# Minibinder variants against a bacterial GLPGLI family protein

Target sequence: MNRLISYLLLSMICLATGLAREPVIDAEPSLLEVHYIRTQITDTTRRSEHFLKDPVMLRVGKTKSLFCGSKRLLVDSLRAVNPDLEFALYRQTMDNNRQNGTHNLPSGYYGSYIYKNYPEGKVTEKCHFDMEQRQYEEEWEKPRWEISDSSKNILGYECFKATTEFRGRHWTAWFAPEIPLSDGPWKLCGLPGVILEAYDSYRDYSFTATAILQEGLSEVGFMTYDERKGVMKSSRDKFFNSWWRFKNSNFSAKMNAMYGNPANRGNVSDNKAPLYDAEETDYPHDL

Starting binder sequence: MRFRPLTEADEKRVREYFEGFEVFAPDPELLRRLAERVIEILRRLVSGEIDLEEAEDEIDEVVAVFRDYPQLARMLQLGMYDVIDRLIEEE

Backbone model:
Amino acid sequence: MNRLISYLLLSMICLATGLAREPVIDAEPSLLEVHYIRTQITDTTRRSEHFLKDPVMLRVGKTKSLFCGSKRLLVDSLRAVNPDLEFALYRQTMDNNRQNGTHNLPSGYYGSYIYKNYPEGKVTEKCHFDMEQRQYEEEWEKPRWEISDSSKNILGYECFKATTEFRGRHWTAWFAPEIPLSDGPWKLCGLPGVILEAYDSYRDYSFTATAILQEGLSEVGFMTYDERKGVMKSSRDKFFNSWWRFKNSNFSAKMNAMYGNPANRGNVSDNKAPLYDAEETDYPHDL
Amino acid sequence: MRFRPLTEADEKRVREYFEGFEVFAPDPELLRRLAERVIEILRRLVSGEIDLEEAEDEIDEVVAVFRDYPQLARMLQLGMYDVIDRLIEEE
């Protein structure tokens, strides 16, 4: 519900302003857009109490696809054409949080833009963390799937089960052959139909389709948001090692101890216990 | 590059950005101090004491208090850059 409203609001705002274009290059027509809820476990020792749900989307073009946070794209697009409307959305979201005791972010929690086959034969991920816009490219590795006869209906489509070992996790996917586009959420792809549901064996990450759009689609293009101070380009391994070290740092707790009440300056360790990992875990954690 | 004087509306917008984080970082005194730090940076920018790159670097240091929450830190960073951009006078 809120995802579709956000999408429609963004479309309306872009049409209303009419004067600005999104900072996008190499745009091409879209063939399909799939919306999912991404569920992420944030503490693997207490999964039932520590999770985030975020709307995400897949746009499949003629040559490439984009996977990103739906709220992230909304905020980035809105800010690019009208910062005052972006600020109004921020204010409304934070007021609603106060009123309802919630912790919603205007930009959501999923911060990555993942491009499959852009450049051709490669995967590109762009993400802001540790105060830097960061990017890597890697050779496009497709999962090798084992397809089974198990089936179920998702959004009116008959879907079949497939499993793979990919990037350090065991994944289950359910794909719809009636939509013969070999794509899916995150880096999952390579099945004879679009993936409408996927999860790893521990369900630390789950993607569940909530809508499929085939008409009135936005173009697929490479987004160049947040390049004011440039883009920190690296290898995949350095990108994820940096993310791992950053994610497990205890920076905010140490800053609170430093600037807060002196009586609260207890023994704050430099690092947090590692409570979760990324969708992919086959990168060096100790570079 | 030339900057217009900082107004009460500019200062209010900075404070509102930081106040919005109360549900994520419920120390109102910390949020208030960070907002006042940014306002001071903006005053130094407008007066010519520091240049644009220096102001942005100092704002990044303030916002880095929230870097464990990258989506929040990014929103603050970009929000403060928008305030700076509104201070730039067009030729």

The site on this GLPGLI family protein combines nonpolar and charged surfaces. Helix 1 of the 91-residue binder lies along target Phe87, Tyr90 and Met94. Helix 3 and the following loop meet target Met131, Phe251 and the basic pair Arg228 and Lys229. Helix 4 stretches from target Leu105 and Phe129 toward Arg79 and Asp84.

All structures and binding outcomes described here are computed predictions, with no measurement behind them. Each round edits the current lead, initially the starting binder, and is compared with it.

## 1. Tyr17→Phe and Arg33→Leu

Binder Tyr17 rests against target Phe87 and Tyr90, with a backbone hydrogen bond to the latter. Binder Arg33 hydrogen-bonds to the backbone of target Tyr259. Together, the edits give a worse predicted binder.

Phe17 keeps the tyrosine's contacts, whereas Leu33 has no lasting partner. Leucine's side chain cannot donate a hydrogen bond, which may explain the decline, although the two edits are not separated.

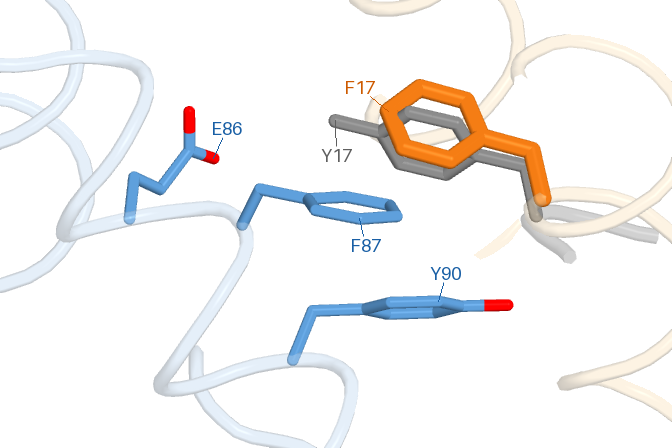
Tyr17→Phe, with the old side chain in gray, the new one in orange, and target Glu86, Phe87 and Tyr90 in blue. These views use one predicted model apiece and draw its polar contacts as dashes; the text follows the consensus of the predictions, so the two can differ.

## 2. Gly20→Phe and Tyr81→Asp

Binder Gly20 grazes target Tyr90, Met94 and Arg98, while binder Tyr81 lies against target Arg228 and hydrogen-bonds to Lys229. The variant is expected to bind far more loosely than the current lead.

No reliable bound arrangement emerges. A phenyl ring may not fit where glycine sits, and aspartate gives up tyrosine's broad packing surface, so either edit could be responsible.

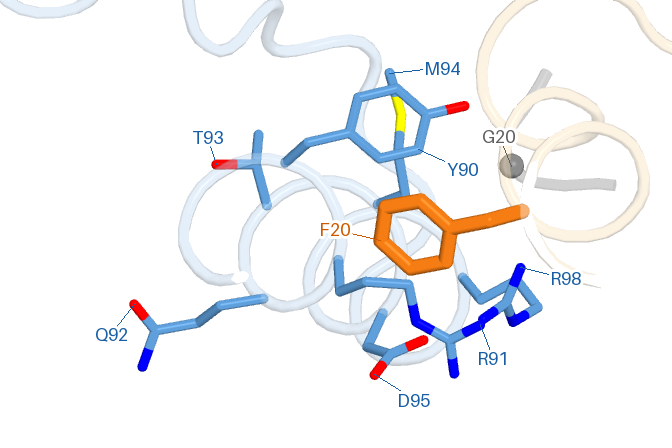
Gly20→Phe laid onto the earlier pose, near target Tyr90, Arg91, Met94 and Arg98.

## 3. Glu16→Arg and Gln77→Asn

Binder Glu16 touches target Phe87 and forms a salt bridge with Arg91, and binder Gln77 contacts target Met131. Predicted affinity after these edits is sharply reduced.

The binder cannot be placed with confidence. Reversing the charge beside target Arg91 plausibly turns attraction into repulsion, though the shorter Asn77 may also contribute.

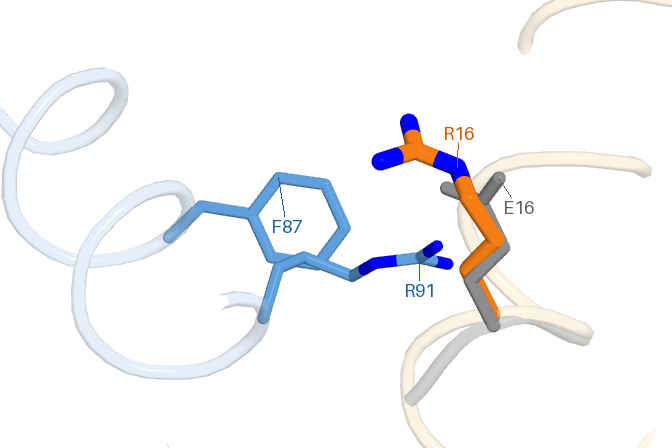
Glu16→Arg laid onto the earlier pose, beside target Phe87 and Arg91.

## 4. Tyr17→Ile

This edit replaces the helix 1 ring that meets target Phe87 and Tyr90 with a branched aliphatic group. Its computed effect on binding is strongly unfavorable.

Ile17 contacts target Tyr259 instead. Binder Arg13 loses its salt bridge to target Asp84, and packing against target Ser252 and Phe246 is also lost. Since phenylalanine preserves the original contacts, an aromatic ring probably helps seat helix 1.

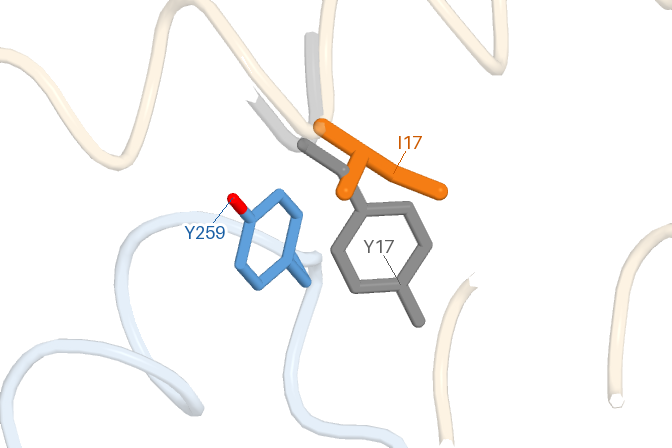
Tyr17→Ile near target Tyr259, with the old binder laid onto the new pose.

## 5. Val23→Gln and Gln77→His

Binder Val23 sits against target Asn97 and His103, with a backbone hydrogen bond to the histidine. Binder Gln77 meets target Met131. The pair yields a far worse binder in the prediction.

The modelled complex is too uncertain to assign contacts. A longer, polar residue may suit valine's niche poorly, or a histidine ring may fit badly beside target Met131.

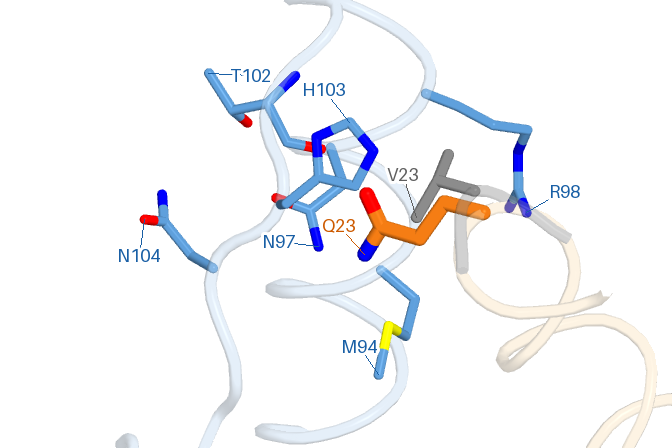
Val23→Gln laid onto the earlier pose, near target Met94, Asn97, Arg98 and His103.

## 6. Leu72→Phe

Binder Leu72, in helix 4, contacts target Leu105. The variant is predicted to be on par with the current lead and is not retained.

Phe72 keeps that contact and reaches target Tyr90, while binder Phe21 loses its own contact with that tyrosine. One ring appears to stand in for another without net benefit.

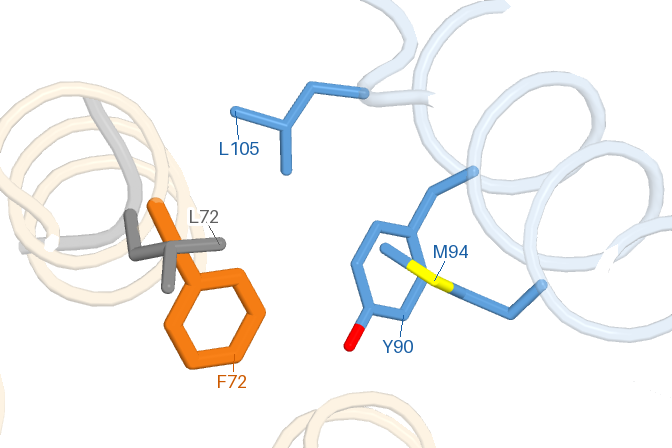
Leu72→Phe with target Tyr90, Met94 and Leu105.

## 7. Val23→Gly and Met75→Arg

Binder Val23 contacts target Asn97 and His103, and binder Met75 lies against target Tyr90 and Pro106. Modelled affinity after the two edits is reduced.

Gly23 retains only the backbone hydrogen bond. Arg75 still meets target Tyr90 and pairs with Glu86, but leaves Pro106 and approaches the like-charged Arg79. Binder Asp82 also gains a salt bridge to that arginine. Lost packing and charge repulsion may together outweigh the new ion pairs.

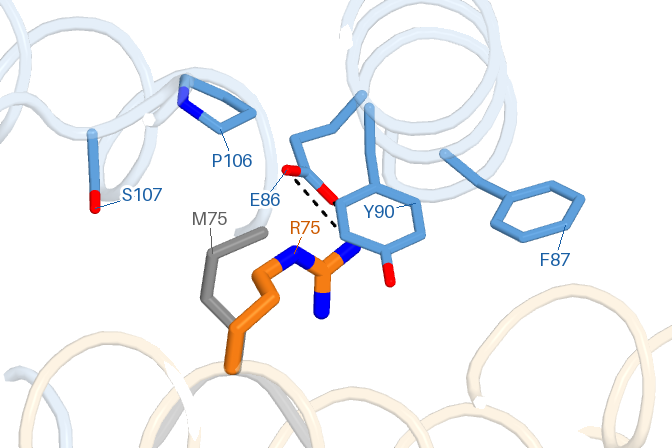
Met75→Arg among target Glu86, Phe87, Tyr90, Pro106 and Ser107.

## 8. Asp60→Glu

Binder Asp60, in helix 3, touches target Met131 and forms a salt bridge with Lys229. Lengthening it is predicted to be highly unfavorable.

No dependable pose is obtained. Because the charge is unchanged, the result suggests that this position is sensitive to the reach and geometry of its carboxylate.

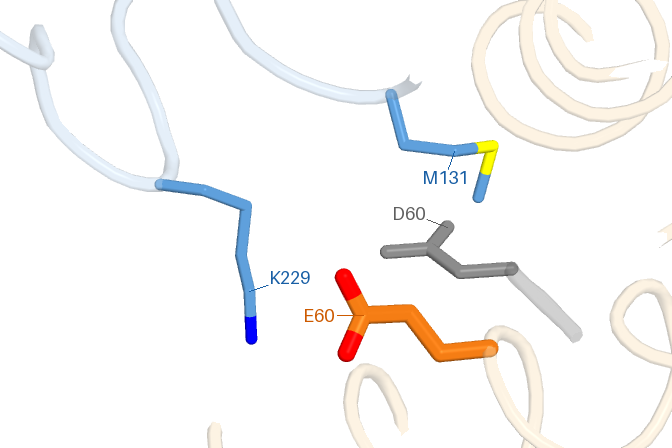
Asp60→Glu with target Met131 and Lys229.

## 9. Leu30→Tyr and Asp57→Tyr

Binder Leu30 only brushes target Asn256, and binder Asp57 forms a salt bridge with target Lys229. The edits bring essentially no change in predicted binding, and neither is kept.

Tyr30 settles against target Tyr259 and Gly260, and binder Arg74 gains packing with target Asp226. Tyr57 gives up the salt bridge. These gains and losses may cancel, or each may matter little.

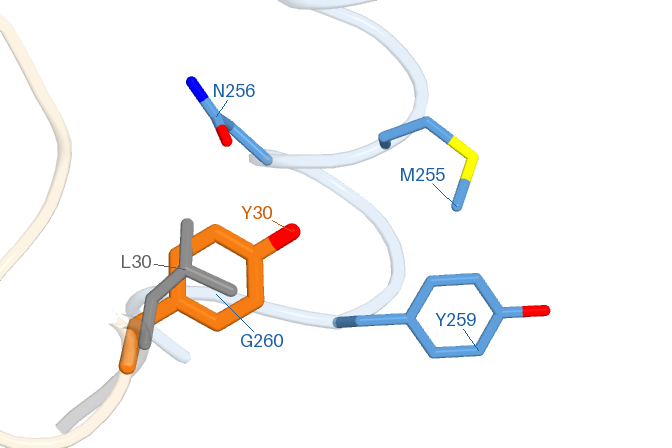
Leu30→Tyr beside target Met255, Asn256, Tyr259 and Gly260.

## 10. Ala25→Leu

Binder Ala25 lies in the loop after helix 1 and has no persistent target contact. The variant is expected to bind more tightly than the current lead and replaces it.

Leu25 also stays clear of the target. Elsewhere, binder Arg74 gains packing with target Asp226, and binder Asp68 loses packing with target Ser252. The contacts do not explain the gain, although leucine might steady the loop.

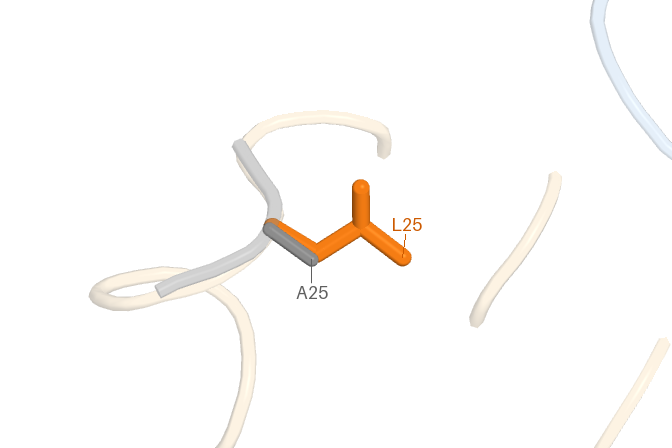
Ala25→Leu, with no target residue close enough to be drawn.

## 11. Tyr17→Thr and Tyr81→Leu

In the current lead, Tyr17 meets target Phe87 and Tyr90, and binder Tyr81 rests on target Arg228. Computed affinity after both replacements is greatly reduced.

The binder shifts, leaving Thr17 scarcely in reach of target Tyr90 and placing Leu81 against target Phe87. Binder Glu16, Glu56 and Arg74 all lose packing contacts. This again suggests a need for a ring at position 17, though Leu81 may share responsibility.

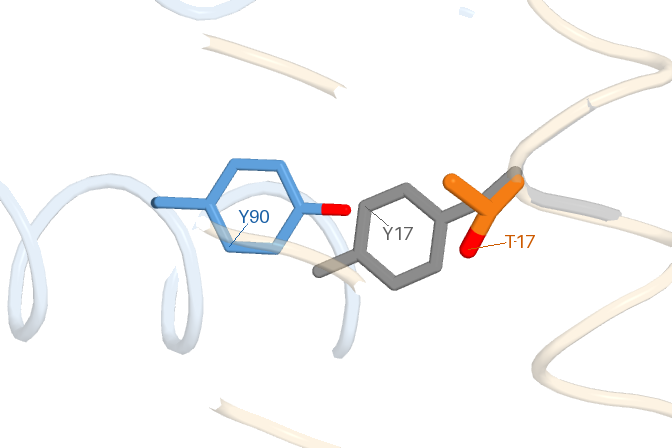
Tyr17→Thr near target Tyr90, with the old binder laid onto the new pose.

## 12. Phe21→Ala and Tyr69→Asn

Binder Phe21 contacts target Tyr90, while binder Tyr69, in the loop before helix 4, has no stable target partner. The combination is predicted to be favorable, and both edits join Leu25 in the current lead.

Ala21 only skims target Tyr90, as Asn69 does target Leu105 and Tyr109. Binder Leu78 gains a backbone hydrogen bond to target Arg79, and binder Asp60 loses contact with target Met131. Removing bulk may let the helices settle differently, but neither edit can be credited alone.

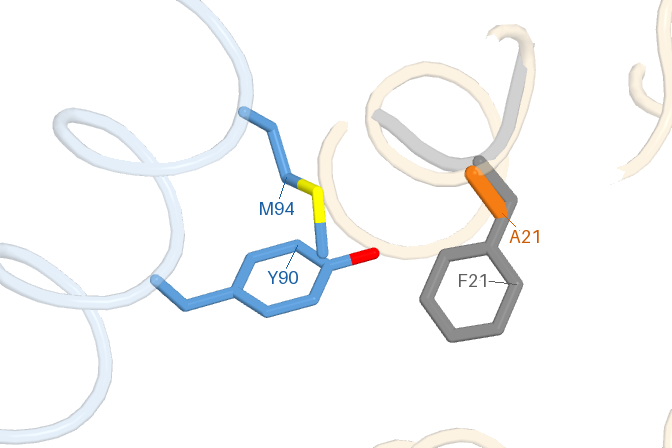
Phe21→Ala with target Tyr90 and Met94.

## 13. Arg67→Leu

Binder Arg67, a loop residue, forms a salt bridge with target Asp130 and lies against Met131 and Phe251. The edit leaves predicted binding about the same and is not carried forward.

Leu67 trades the salt bridge for contact with target Phe246. Binder Gln77 gains hydrogen bonds to target His128 and Met131, while binder Ala64, Pro70 and Met75 lose some packing. This largely nonpolar patch seems to accept either leucine or arginine's aliphatic stem.

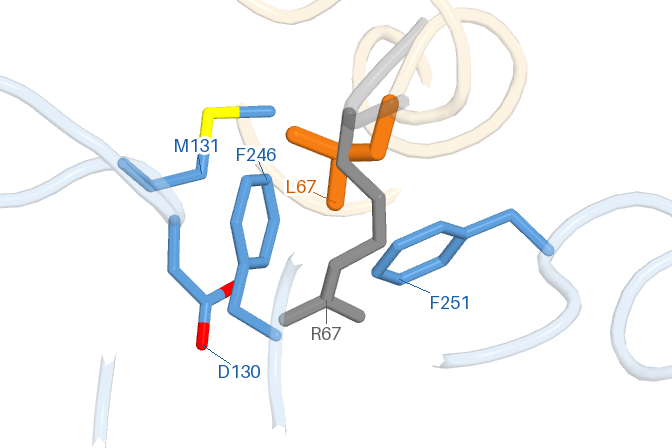
Arg67→Leu among target Asp130, Met131, Phe246 and Phe251.

## 14. Leu76→Val

Binder Leu76, in helix 4, makes only glancing contact with target Tyr90. The variant is expected to bind about as well as the current lead, which stays in place.

Val76 is similarly peripheral, so shortening this side chain probably costs the interface little.

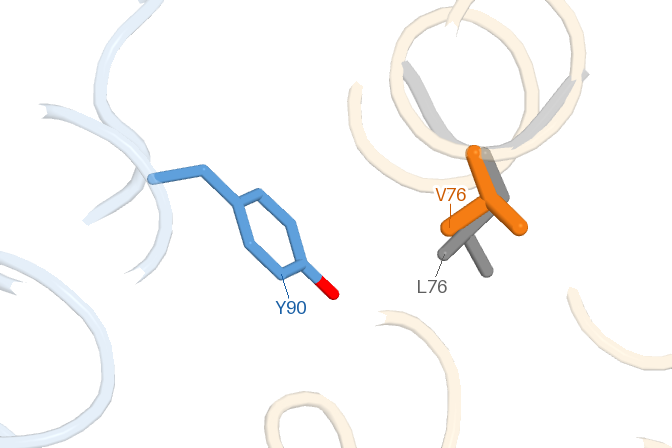
Leu76→Val near target Tyr90.

## 15. Leu78→Phe and Tyr81→Phe

Binder Leu78 contacts target Arg79 and Asp226, with a backbone hydrogen bond to the former. Binder Tyr81 lies along target Arg228 and Lys229. Predicted affinity is essentially unchanged, and the edits are not adopted.

Phe78 keeps its packing partners and adds target Arg228, but lacks the hydrogen bond. Phe81 preserves tyrosine's contacts, suggesting that the ring matters more here than the hydroxyl.

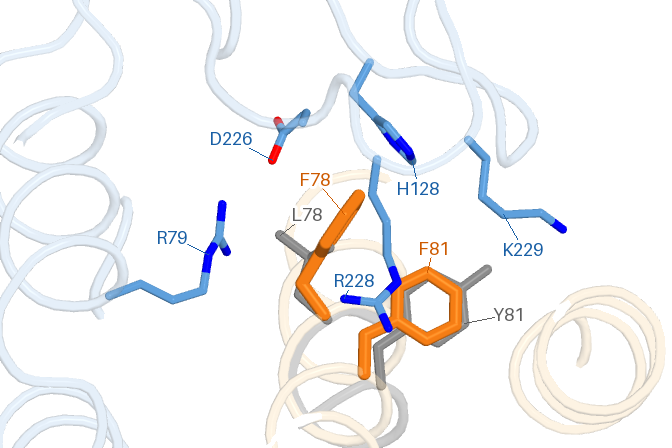
Leu78→Phe and Tyr81→Phe with target Arg79, His128, Asp226, Arg228 and Lys229.

## Final design and target preferences

The best design is that of round 12, carrying Phe21→Ala, Ala25→Leu and Tyr69→Asn. It is predicted to bind far better than the start, although none of these residues makes substantial target contact.

Final binder sequence: MRFRPLTEADEKRVREYFEGAEVFLPDPELLRRLAERVIEILRRLVSGEIDLEEAEDEIDEVVAVFRDNPQLARMLQLGMYDVIDRLIEEE

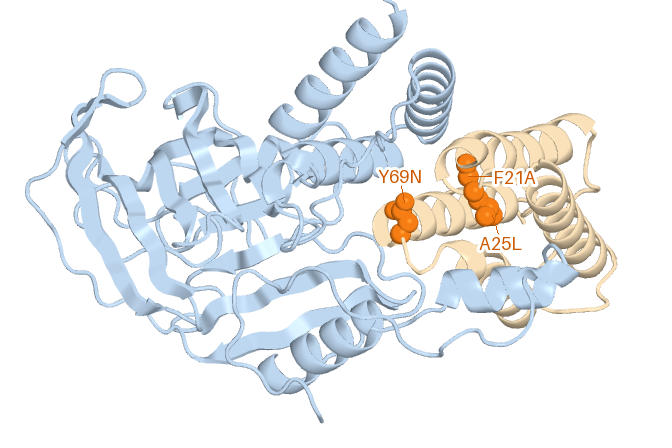
The final complex, with the target in pale blue, the binder in pale orange, and side chains that differ from the start as orange spheres.

The predictions favor an aromatic ring at binder position 17 against target Phe87 and Tyr90 and, less certainly, another at 81 along target Arg228 and Lys229. Binder Val23, Phe24, Pro70, Leu72 and Met75 supply nonpolar packing. Around them, binder Glu56, Asp57, Asp60 and Asp85 complement the target's basic pair, while binder Arg13, Arg74 and Arg86 meet target aspartates. Binder positions 67, 72, 76 and 78 tolerate the hydrophobic replacements tried, and the preferred background has leucine at 25 with smaller residues at 21 and 69 together.

The predictions argue most directly against isoleucine at binder position 17 and glutamate at 60. Evidence from paired edits also cautions against bulk at 20, positive charge at 16 or 75, and replacing binder Val23, Arg33 or Gln77.